# Tuning a nanobody against a bacterial hemoglobin

An aspartate projects from a helix of the target, a hemoglobin from Alphaproteobacteria, and meets a serine and an arginine of the starting nanobody. Around it lies a mostly helical site that mixes acidic and basic side chains with alanines and leucines. All structures and binding outcomes here are computed predictions, and none has been measured.

Target sequence: MTSILDQIGGEEALRRLVNRFYDLVETDPRGRQILHLHFRGHGLSHVREEQFNFLSGFLGGRRYYLEKHGNMDVKTMHAHIPIRAGDADDWLALMDQAILDCGLSGPHVDRMRATFTRVAHVLVNDLPASGIPA

Starting nanobody: EVQLVESGGGLVQPGRSLTLSCAASGFDVKLFRLGWYRQAPGKQRELVAAISLLRKIYADSVKGRFTISRDNAKNSIYLQMNSLRPEDTALYYCARVQGSYTSTSYNYWGQGTQVTVSS

This is the structural model for those sequences.
């Protein structure tokens, strides 16, 4: 049984996807919040490497992020950061465009997109009862 | 594998209502962005309404008259069209949106269902 990572073309394909995603993030106004959520104080090359390391394991490949940091719990990692429904939609839309730009398609890519959507939904912490309208 | 099938179009008088349905197969409608587009004769296909995981979007020309909805159990989306006008006459398409709402080359499309609004 092959991983989603293998099916999209392995680490080389994932590297291209991550790089394209952050290229879009850097040029799209919606990307500023995404950078703040993932910034670790080491610059954009660090963010790209950290995202690659995480997604490799997330998609069934080598778990570089876990090896380096000892934890891959996305919910815990984002627990103190406000993530709104709009933030999740923006991340997913930019990732969808990156996937398209990389020429990725098919049932395995659909499974990857569905997984990203489920995770993004779990990370949203903007509840109507906790929010105050502007 | 991915399929979208529209239904519910027809000939109606101005001011009346129609509900369009789009049955999806090969994917879970709640996990992808979907939209209704329409194309009038001689015009470009245009977005009418879209639904994502957490948001709904409408073209200005239909706000307040049209409502998009999703039924996860039936794996379907709907377009409720009220107060129909002759300018709403078009072939209506259901789509799974792959990129931006305006960049439609790689969308999955249904066959379309005709809506004609005429006295």
């Amino acid at each position: 049984m092959t991983s989603i990572l293998d099916q999209i073309g392995g680490e080389e394909a994932l590297r291209r996807l991550v790089n394209r995603f952050y290229d879009l993030v850097e040029t799209d106004p919606r990307g500023r919040q995404i950078l703040h959520l993932h910034f670790r104080g080491h610059g954009l090359s660090h963010v790209r490497e950290e995202q690659f390391n995480f997604l490799s394991g997330f998609l069934g490949g080598r778990r570089y992020y876990l090896e380096k940091h000892g934890n891959m719990d996305v919910k815990t990692m984002h627990a103190h950061i406000p993530i709104r429904a709009g933030d999740a939609d923006d991340w997913l839309a930019l990732m969808d465009q990156a996937i398209l730009d990389c020429g990725l398609s098919g049932p395995h890519v659909d499974r990857m997109r569905a997984t990203f959507t489920r995770v993004a939904h779990v990370l949203v912490n903007d509840l109507p009862a906790s929010g105050i309208p502007a | 594998e991915v399929q979208l099938v529209e239904s519910g179009g027809g000939l109606v008088q101005p001011g009346r209502s129609l509900t369009l349905s789009c049955a999806a197969s090969g994917f879970d409608v709640k996990l992808f962005r979907l939209g209704w587009y329409r194309q009038a004769p001689g015009k470009q296909r245009e977005l009418v309404a879209a639904i994502s995981l957490l948001r709904k979007i409408y073209a200005d020309s239909v706000k307040g008259r049209f409502t998009i909805s999703r039924d996860n159990a039936k794996n379907s989306i709907y377009l409720q069209m009220n107060s129909l006008r002759p300018e709403d006459t078009a072939l209506y398409y259901c789509a799974r949106v792959q990129g931006s709402y305006t960049s439609t080359s790689y969308n999955y499309w249904g066959q379309g269902t005709q809506v004609t609004v005429s006295s």

Numbering runs sequentially along each chain and follows no antibody scheme. The aspartate is target D89, and its partners are binder S52 and R55 in CDR2, the second binding loop. In CDR1, binder L31 and F32 rest on the target stretch from D110 to R118, while R33 pairs with target D96. In CDR3, binder R96, Q98 and Y106 reach target D110, R113 and L100, respectively. Each trial makes one replacement in the current lead, the best design so far.

Trial 1. Against the starting nanobody, the S105T variant wins on predicted affinity. Neither serine nor threonine at this CDR3 position holds a steady contact with the target, so the benefit is probably indirect. Elsewhere, backbone hydrogen bonds form from binder L31 to target R113 and from binder L53 and L54 to target D89. Binder R96 is no longer close to the like charge of R113, although Q98 loses its hydrogen bond to that residue. S105T is carried forward.

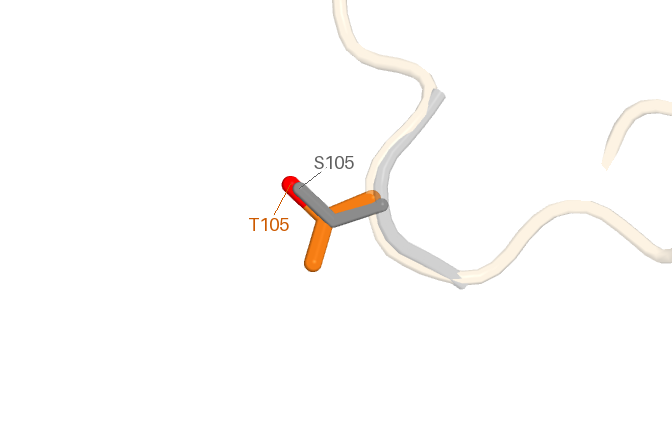
Binder S105T, with the old side chain gray and the new one orange; target residues, blue in the close-ups, are too distant to appear here. Only one of the repeated predictions is pictured each time, with dashes for its possible hydrogen bonds; the text counts only contacts that most of the models share.

Trial 2. Variant L31D is predicted to be affinity-lowering. The CDR1 leucine lies against target A114, T117 and R118, whereas aspartate keeps only the A114 packing and the backbone hydrogen bond to T117. The nanobody shifts on the target, and binder L53 loses its backbone bond to target D89. Removing nonpolar surface may loosen the seating of the loop. L31 stays.

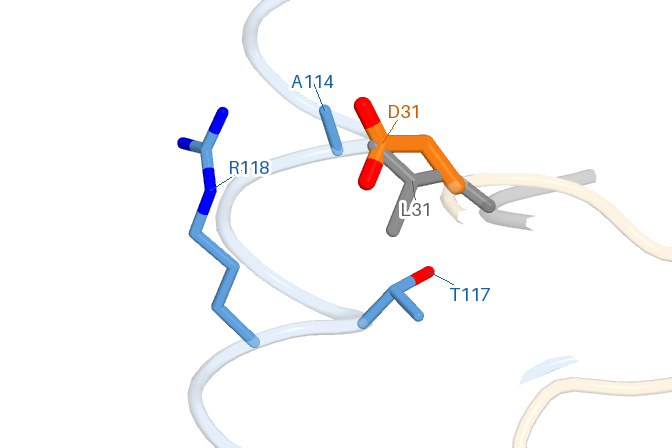
Binder L31D beside target A114, T117 and R118.

Trial 3. For Y106G in the binder, the computed verdict is improved binding. The CDR3 tyrosine rests on target L100, which glycine only grazes. Binder T105 now takes up contact with L100, and binder S100 gains a backbone hydrogen bond to target Q97, though L53 comes off target T117. Removing the ring plausibly lets the loop settle more comfortably against the helix. Y106G joins the current lead.

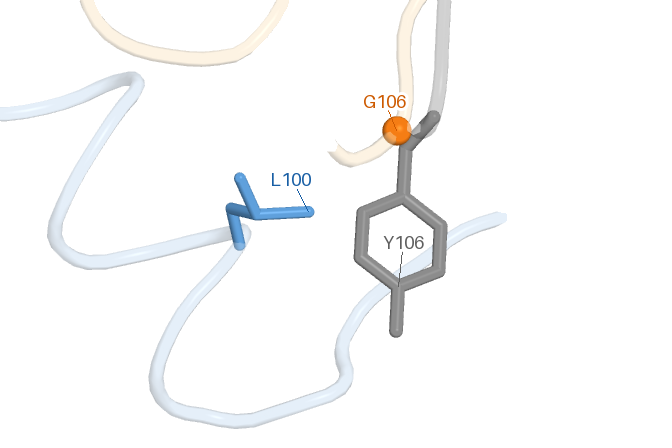
Binder Y106G beside target L100.

Trial 4. The Q98H variant is compared with the current lead, and its modelled binding is far worse. Glutamine in CDR3 only skims the target, while histidine presses on target D96, L100 and R113 and hydrogen-bonds to the D96 backbone. Meanwhile binder R33 loses its packing against D96, and binder L31 and L54 lose backbone bonds to target R113 and D89. The ring seems to gain its contacts at the expense of the other loops. Q98 stays.

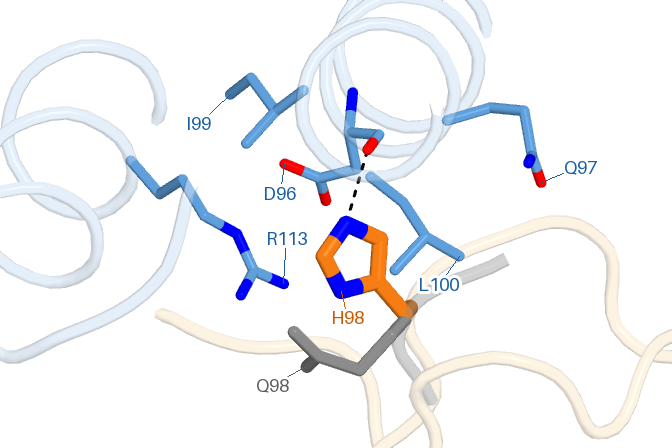
Binder Q98H among target D96, Q97, I99, L100 and R113.

Trial 5. Against the current lead, which now includes Y106G, a repeat of L31D ties on predicted affinity. This time aspartate preserves the backbone bonds to target R113 and T117 and forms a salt bridge with R118. That pairing may offset the packing lost on T117 and R118. The same replacement can thus fare differently in a different background. The lead keeps L31.

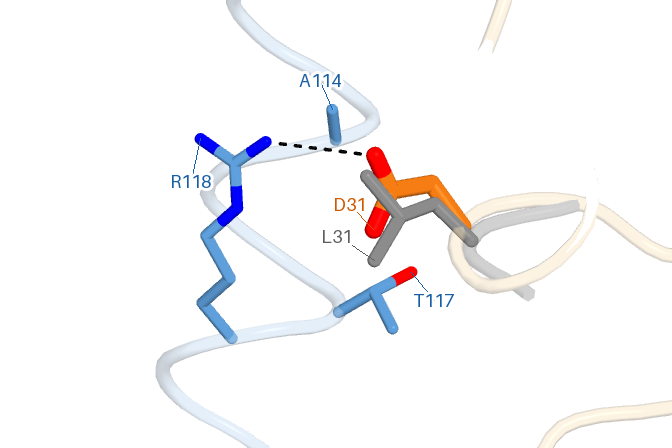
Binder L31D with target A114, T117 and R118.

Trial 6. Variant L54Y is predicted to be affinity-enhancing. Leucine at this CDR2 position touches target A85 and V124. Tyrosine retains those contacts and the backbone bond to D89, extends its packing to A88, D89 and H121, and hydrogen-bonds to H121. A broad ring with a polar tip appears to suit this partly nonpolar, partly polar patch. Binder Q98 also gains contacts with target L100 and the D96 backbone. L54Y is carried forward.

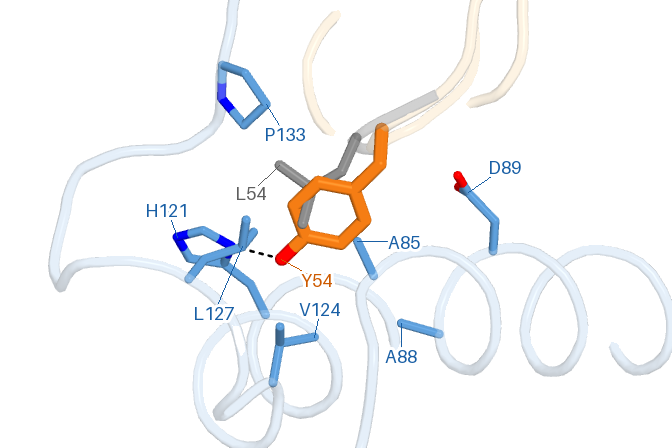
Binder L54Y among target residues including A85, A88, D89, H121 and V124.

Trial 7. For R33L, the computed verdict is greatly worsened binding. The CDR1 arginine lies along target A93 and D96 and forms a salt bridge with D96, whereas leucine finds no lasting contact. The replacement removes a positive charge near target R113, but any relief is apparently outweighed by the loss of reach and charge pairing. R33 stays.

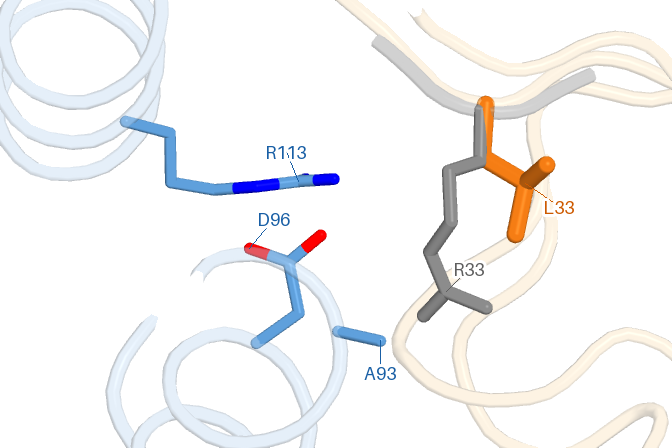
Binder R33L with target A93, D96 and R113.

Trial 8. Set beside the current lead, the Y54I variant is expected to bind worse. Isoleucine still finds company in target A85, A88, L92, A120 and H121. However, it gives up the hydrogen bond to H121, the backbone bond to D89, and packing on D89 and V124. Since both leucine and isoleucine trail tyrosine, nonpolar bulk alone seems insufficient here. Y54 stays.

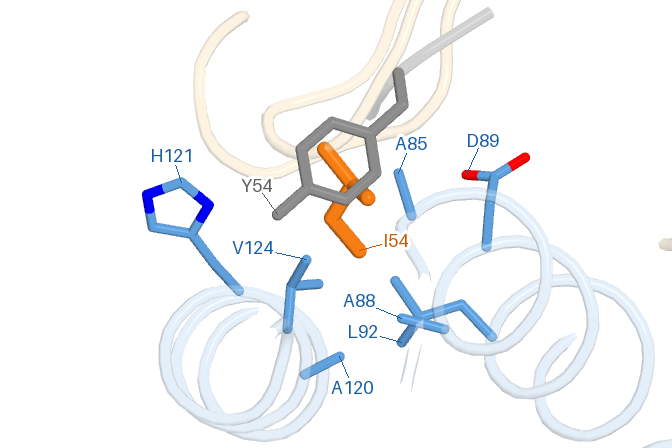
Binder Y54I among target A85, A88, D89, L92, A120, H121 and V124.

Trial 9. Against the current lead, the R96T variant loses heavily on predicted affinity. Binder R96, at the base of CDR3, forms a salt bridge with target D110 that a short, neutral threonine cannot reproduce. The variant cannot be placed reliably on the target, so its contacts are unknown. A reasonable inference is that the arginine helps anchor the whole arrangement. R96 stays.

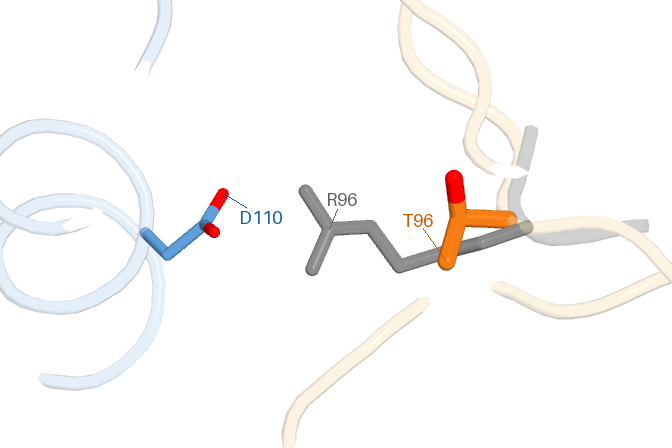
Binder R96T with target D110.

Trial 10. Variant T105A is predicted to be affinity-preserving. Alanine touches target L100 as threonine does, and the other contacts are unchanged. In this lead, the threonine hydroxyl appears dispensable, with a methyl group enough to meet the leucine. The tie leaves T105 in place.

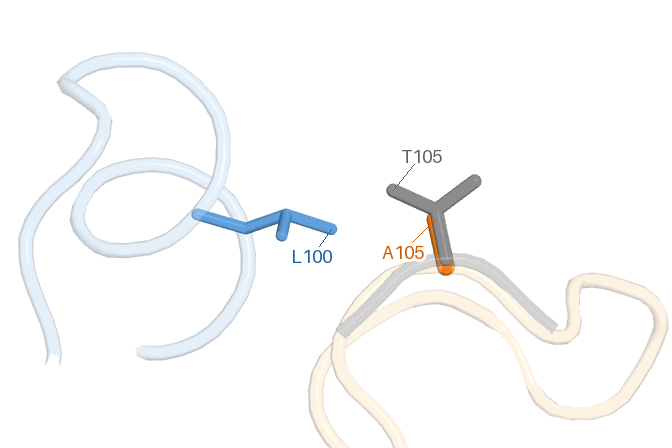
Binder T105A beside target L100.

Trial 11. For G99L, the computed verdict is much weaker binding. The CDR3 glycine only brushes target Q97 and L100, and leucine makes fuller contact with both. Yet binder F32 loses its packing on target A114, while binder R33 loses its packing on target D96 and comes near the like charge of target R30. Added bulk in CDR3 may be disturbing the fit of CDR1. G99 stays.

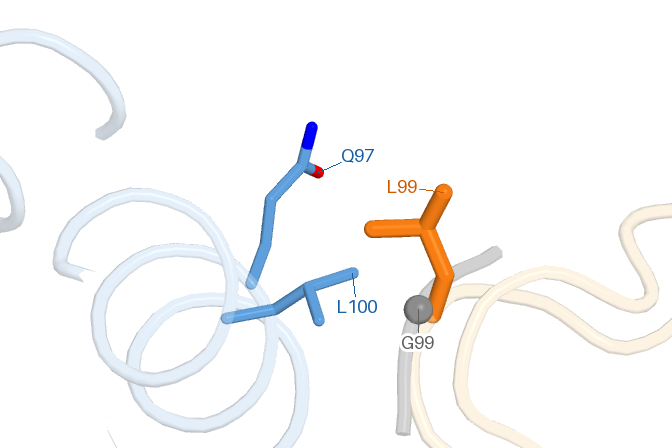
Binder G99L beside target Q97 and L100.

Trial 12. The S52T variant is compared with the current lead, and its modelled binding is about equivalent. Serine and threonine both offer a hydroxyl, and each hydrogen-bonds from CDR2 to target D89. The extra methyl group seems to fit without contributing anything. The lead keeps S52.

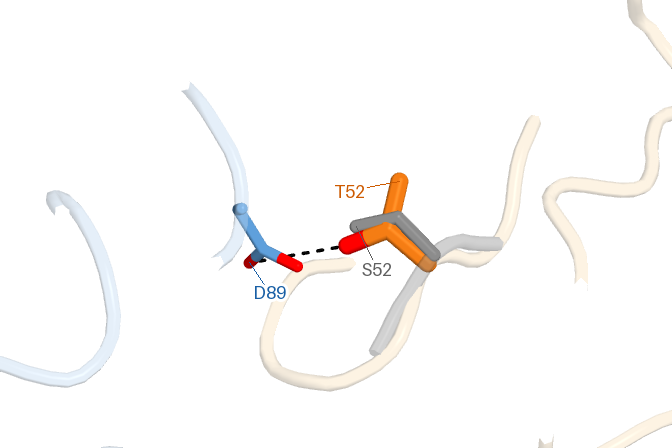
Binder S52T beside target D89.

Trial 13. Against the current lead, the G99R variant loses on predicted affinity. Arginine lies against target Q97 and L100 and forms a salt bridge with D101, but it also approaches the positive target R20. Next door, binder Q98 loses its hold on target L100 and the D96 backbone. With leucine also unfavorable, the simplest reading is that this position needs the small size or backbone freedom of glycine, which is retained.

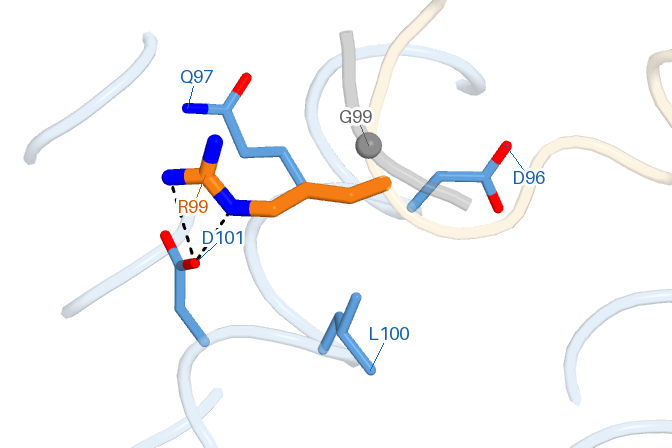
Binder G99R with target D96, Q97, L100 and D101.

Trial 14. Variant R33I is predicted to be affinity-lowering. Isoleucine keeps the contact with target A93 but loses both the packing and the salt bridge with D96. The surviving A93 contact may be why the setback is smaller than with leucine. Both results suggest that the acidic D96 is best met by a long, positive side chain. R33 stays.

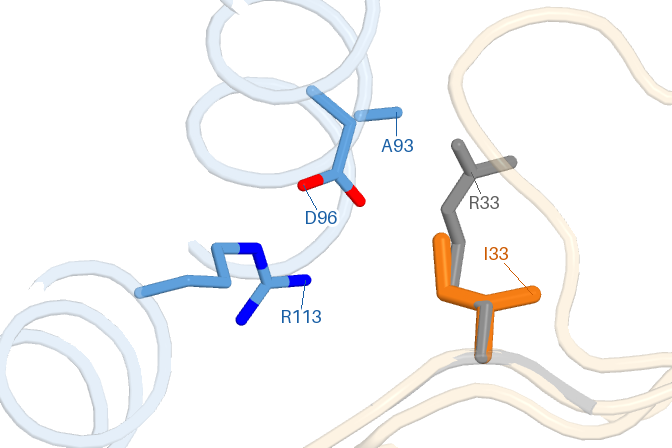
Binder R33I with target A93, D96 and R113.

Trial 15. For K56Y, the computed verdict is that binding holds about steady. Neither lysine nor tyrosine at this CDR2 position engages the target consistently, which probably explains why so large a change in chemistry makes so little difference. The lead keeps K56.

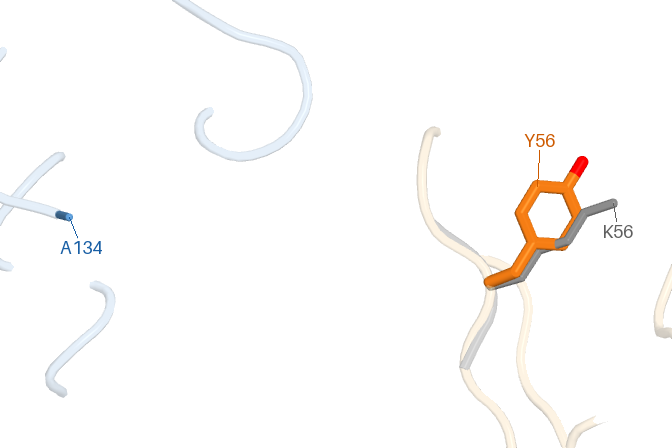
Binder K56Y with target A134.

Trial 16. Set beside the current lead, the T105L variant is expected to bind about equally well. Leucine meets target L100, as threonine and alanine do, and its larger side chain picks up no new partner. The position appears to tolerate a range of sizes without rewarding extra nonpolar surface. T105 stays.

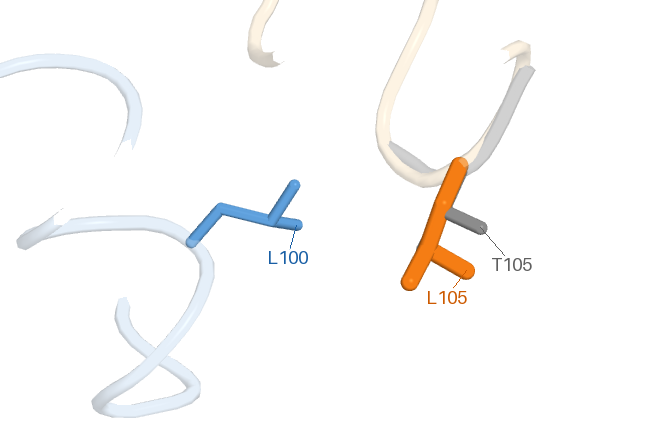
Binder T105L beside target L100.

Trial 17. Against the current lead, the S52N variant loses by a wide margin on predicted affinity. Asparagine still hydrogen-bonds to target D89, but the backbones of binder L53 and Y54 no longer do. The hydrogen bond from Y54 to target H121 also moves to that residue's backbone. The longer amide probably disrupts the close fit of CDR2 around D89, and a new salt bridge from binder R55 to D89 does not make up for it. S52 stays.

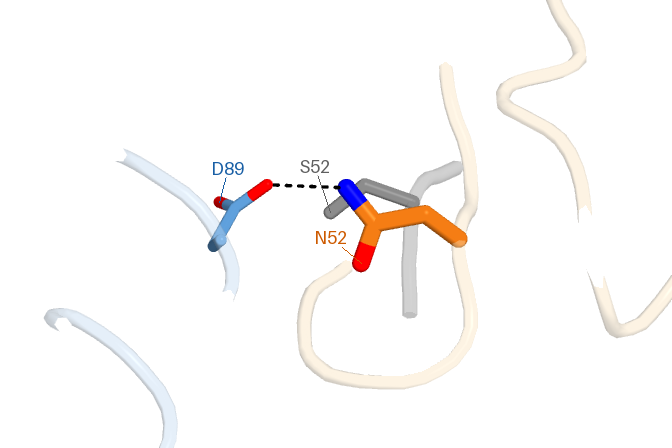
Binder S52N beside target D89.

Trial 18. Variant F32H is predicted to be strongly affinity-lowering. The CDR1 phenylalanine sits against target D110, R113 and A114, whereas histidine makes only glancing contact with D110. The nanobody changes position, and binder L31 loses its backbone bond to target R113 and its packing on T117. A smaller, more polar ring apparently cannot seat the loop on this helix in the same way. F32 stays.

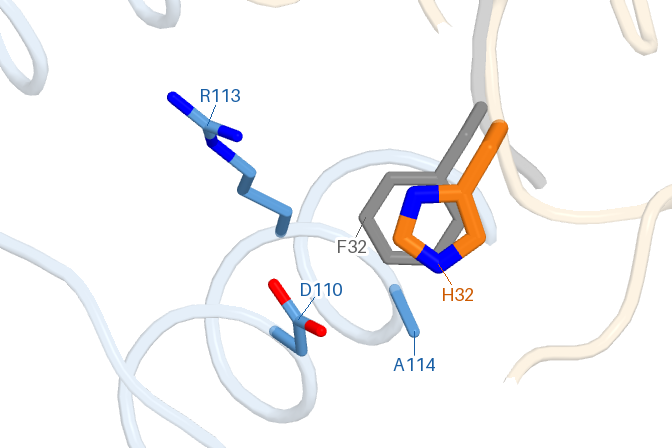
Binder F32H with target D110, R113 and A114.

The best design overall is the lead established in trial 6, carrying L54Y/S105T/Y106G. It is predicted to bind far better than the starting nanobody, and its interface is modelled with confidence.

Final nanobody: EVQLVESGGGLVQPGRSLTLSCAASGFDVKLFRLGWYRQAPGKQRELVAAISLYRKIYADSVKGRFTISRDNAKNSIYLQMNSLRPEDTALYYCARVQGSYTSTTGNYWGQGTQVTVSS

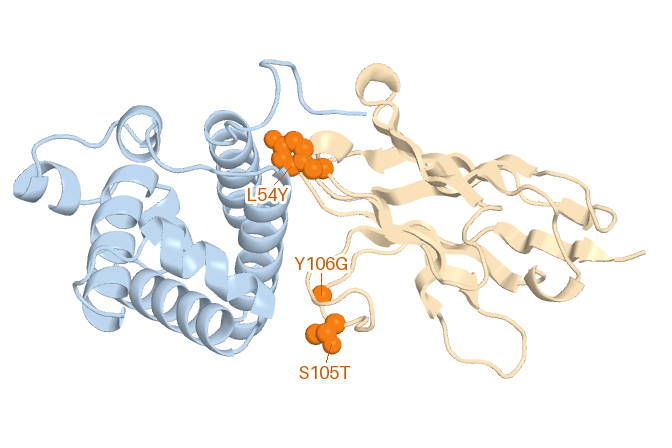
The final complex, with the target pale blue, the binder pale orange and the side chains changed by L54Y/S105T/Y106G as orange spheres.

For this target, the predictions favor a binder that meets the site's aspartates with arginines: R33 for target D96 and R96 for target D110. Binder R55 pairs similarly with target D90, though no trial tests it. Around target D89, they favor a small hydroxyl side chain at binder position 52, serine or threonine, which leaves the neighboring backbone able to bond to the aspartate. Aromatic residues carry key packing, with binder F32 against target D110, R113 and A114, and binder Y54 spanning target A85, H121 and V124. Leucine is the safer choice at binder position 31, where aspartate at best ties.

In CDR3, the predictions favor glycine at 99 and 106 and glutamine over histidine at 98, while position 105 accepts alanine, threonine or leucine against target L100. They argue against removing the charge at binder positions 33 or 96, placing asparagine at 52, or trading F32 for histidine. They also disfavor bulky additions at 98 and 99, which gain local contacts while costing others across the interface.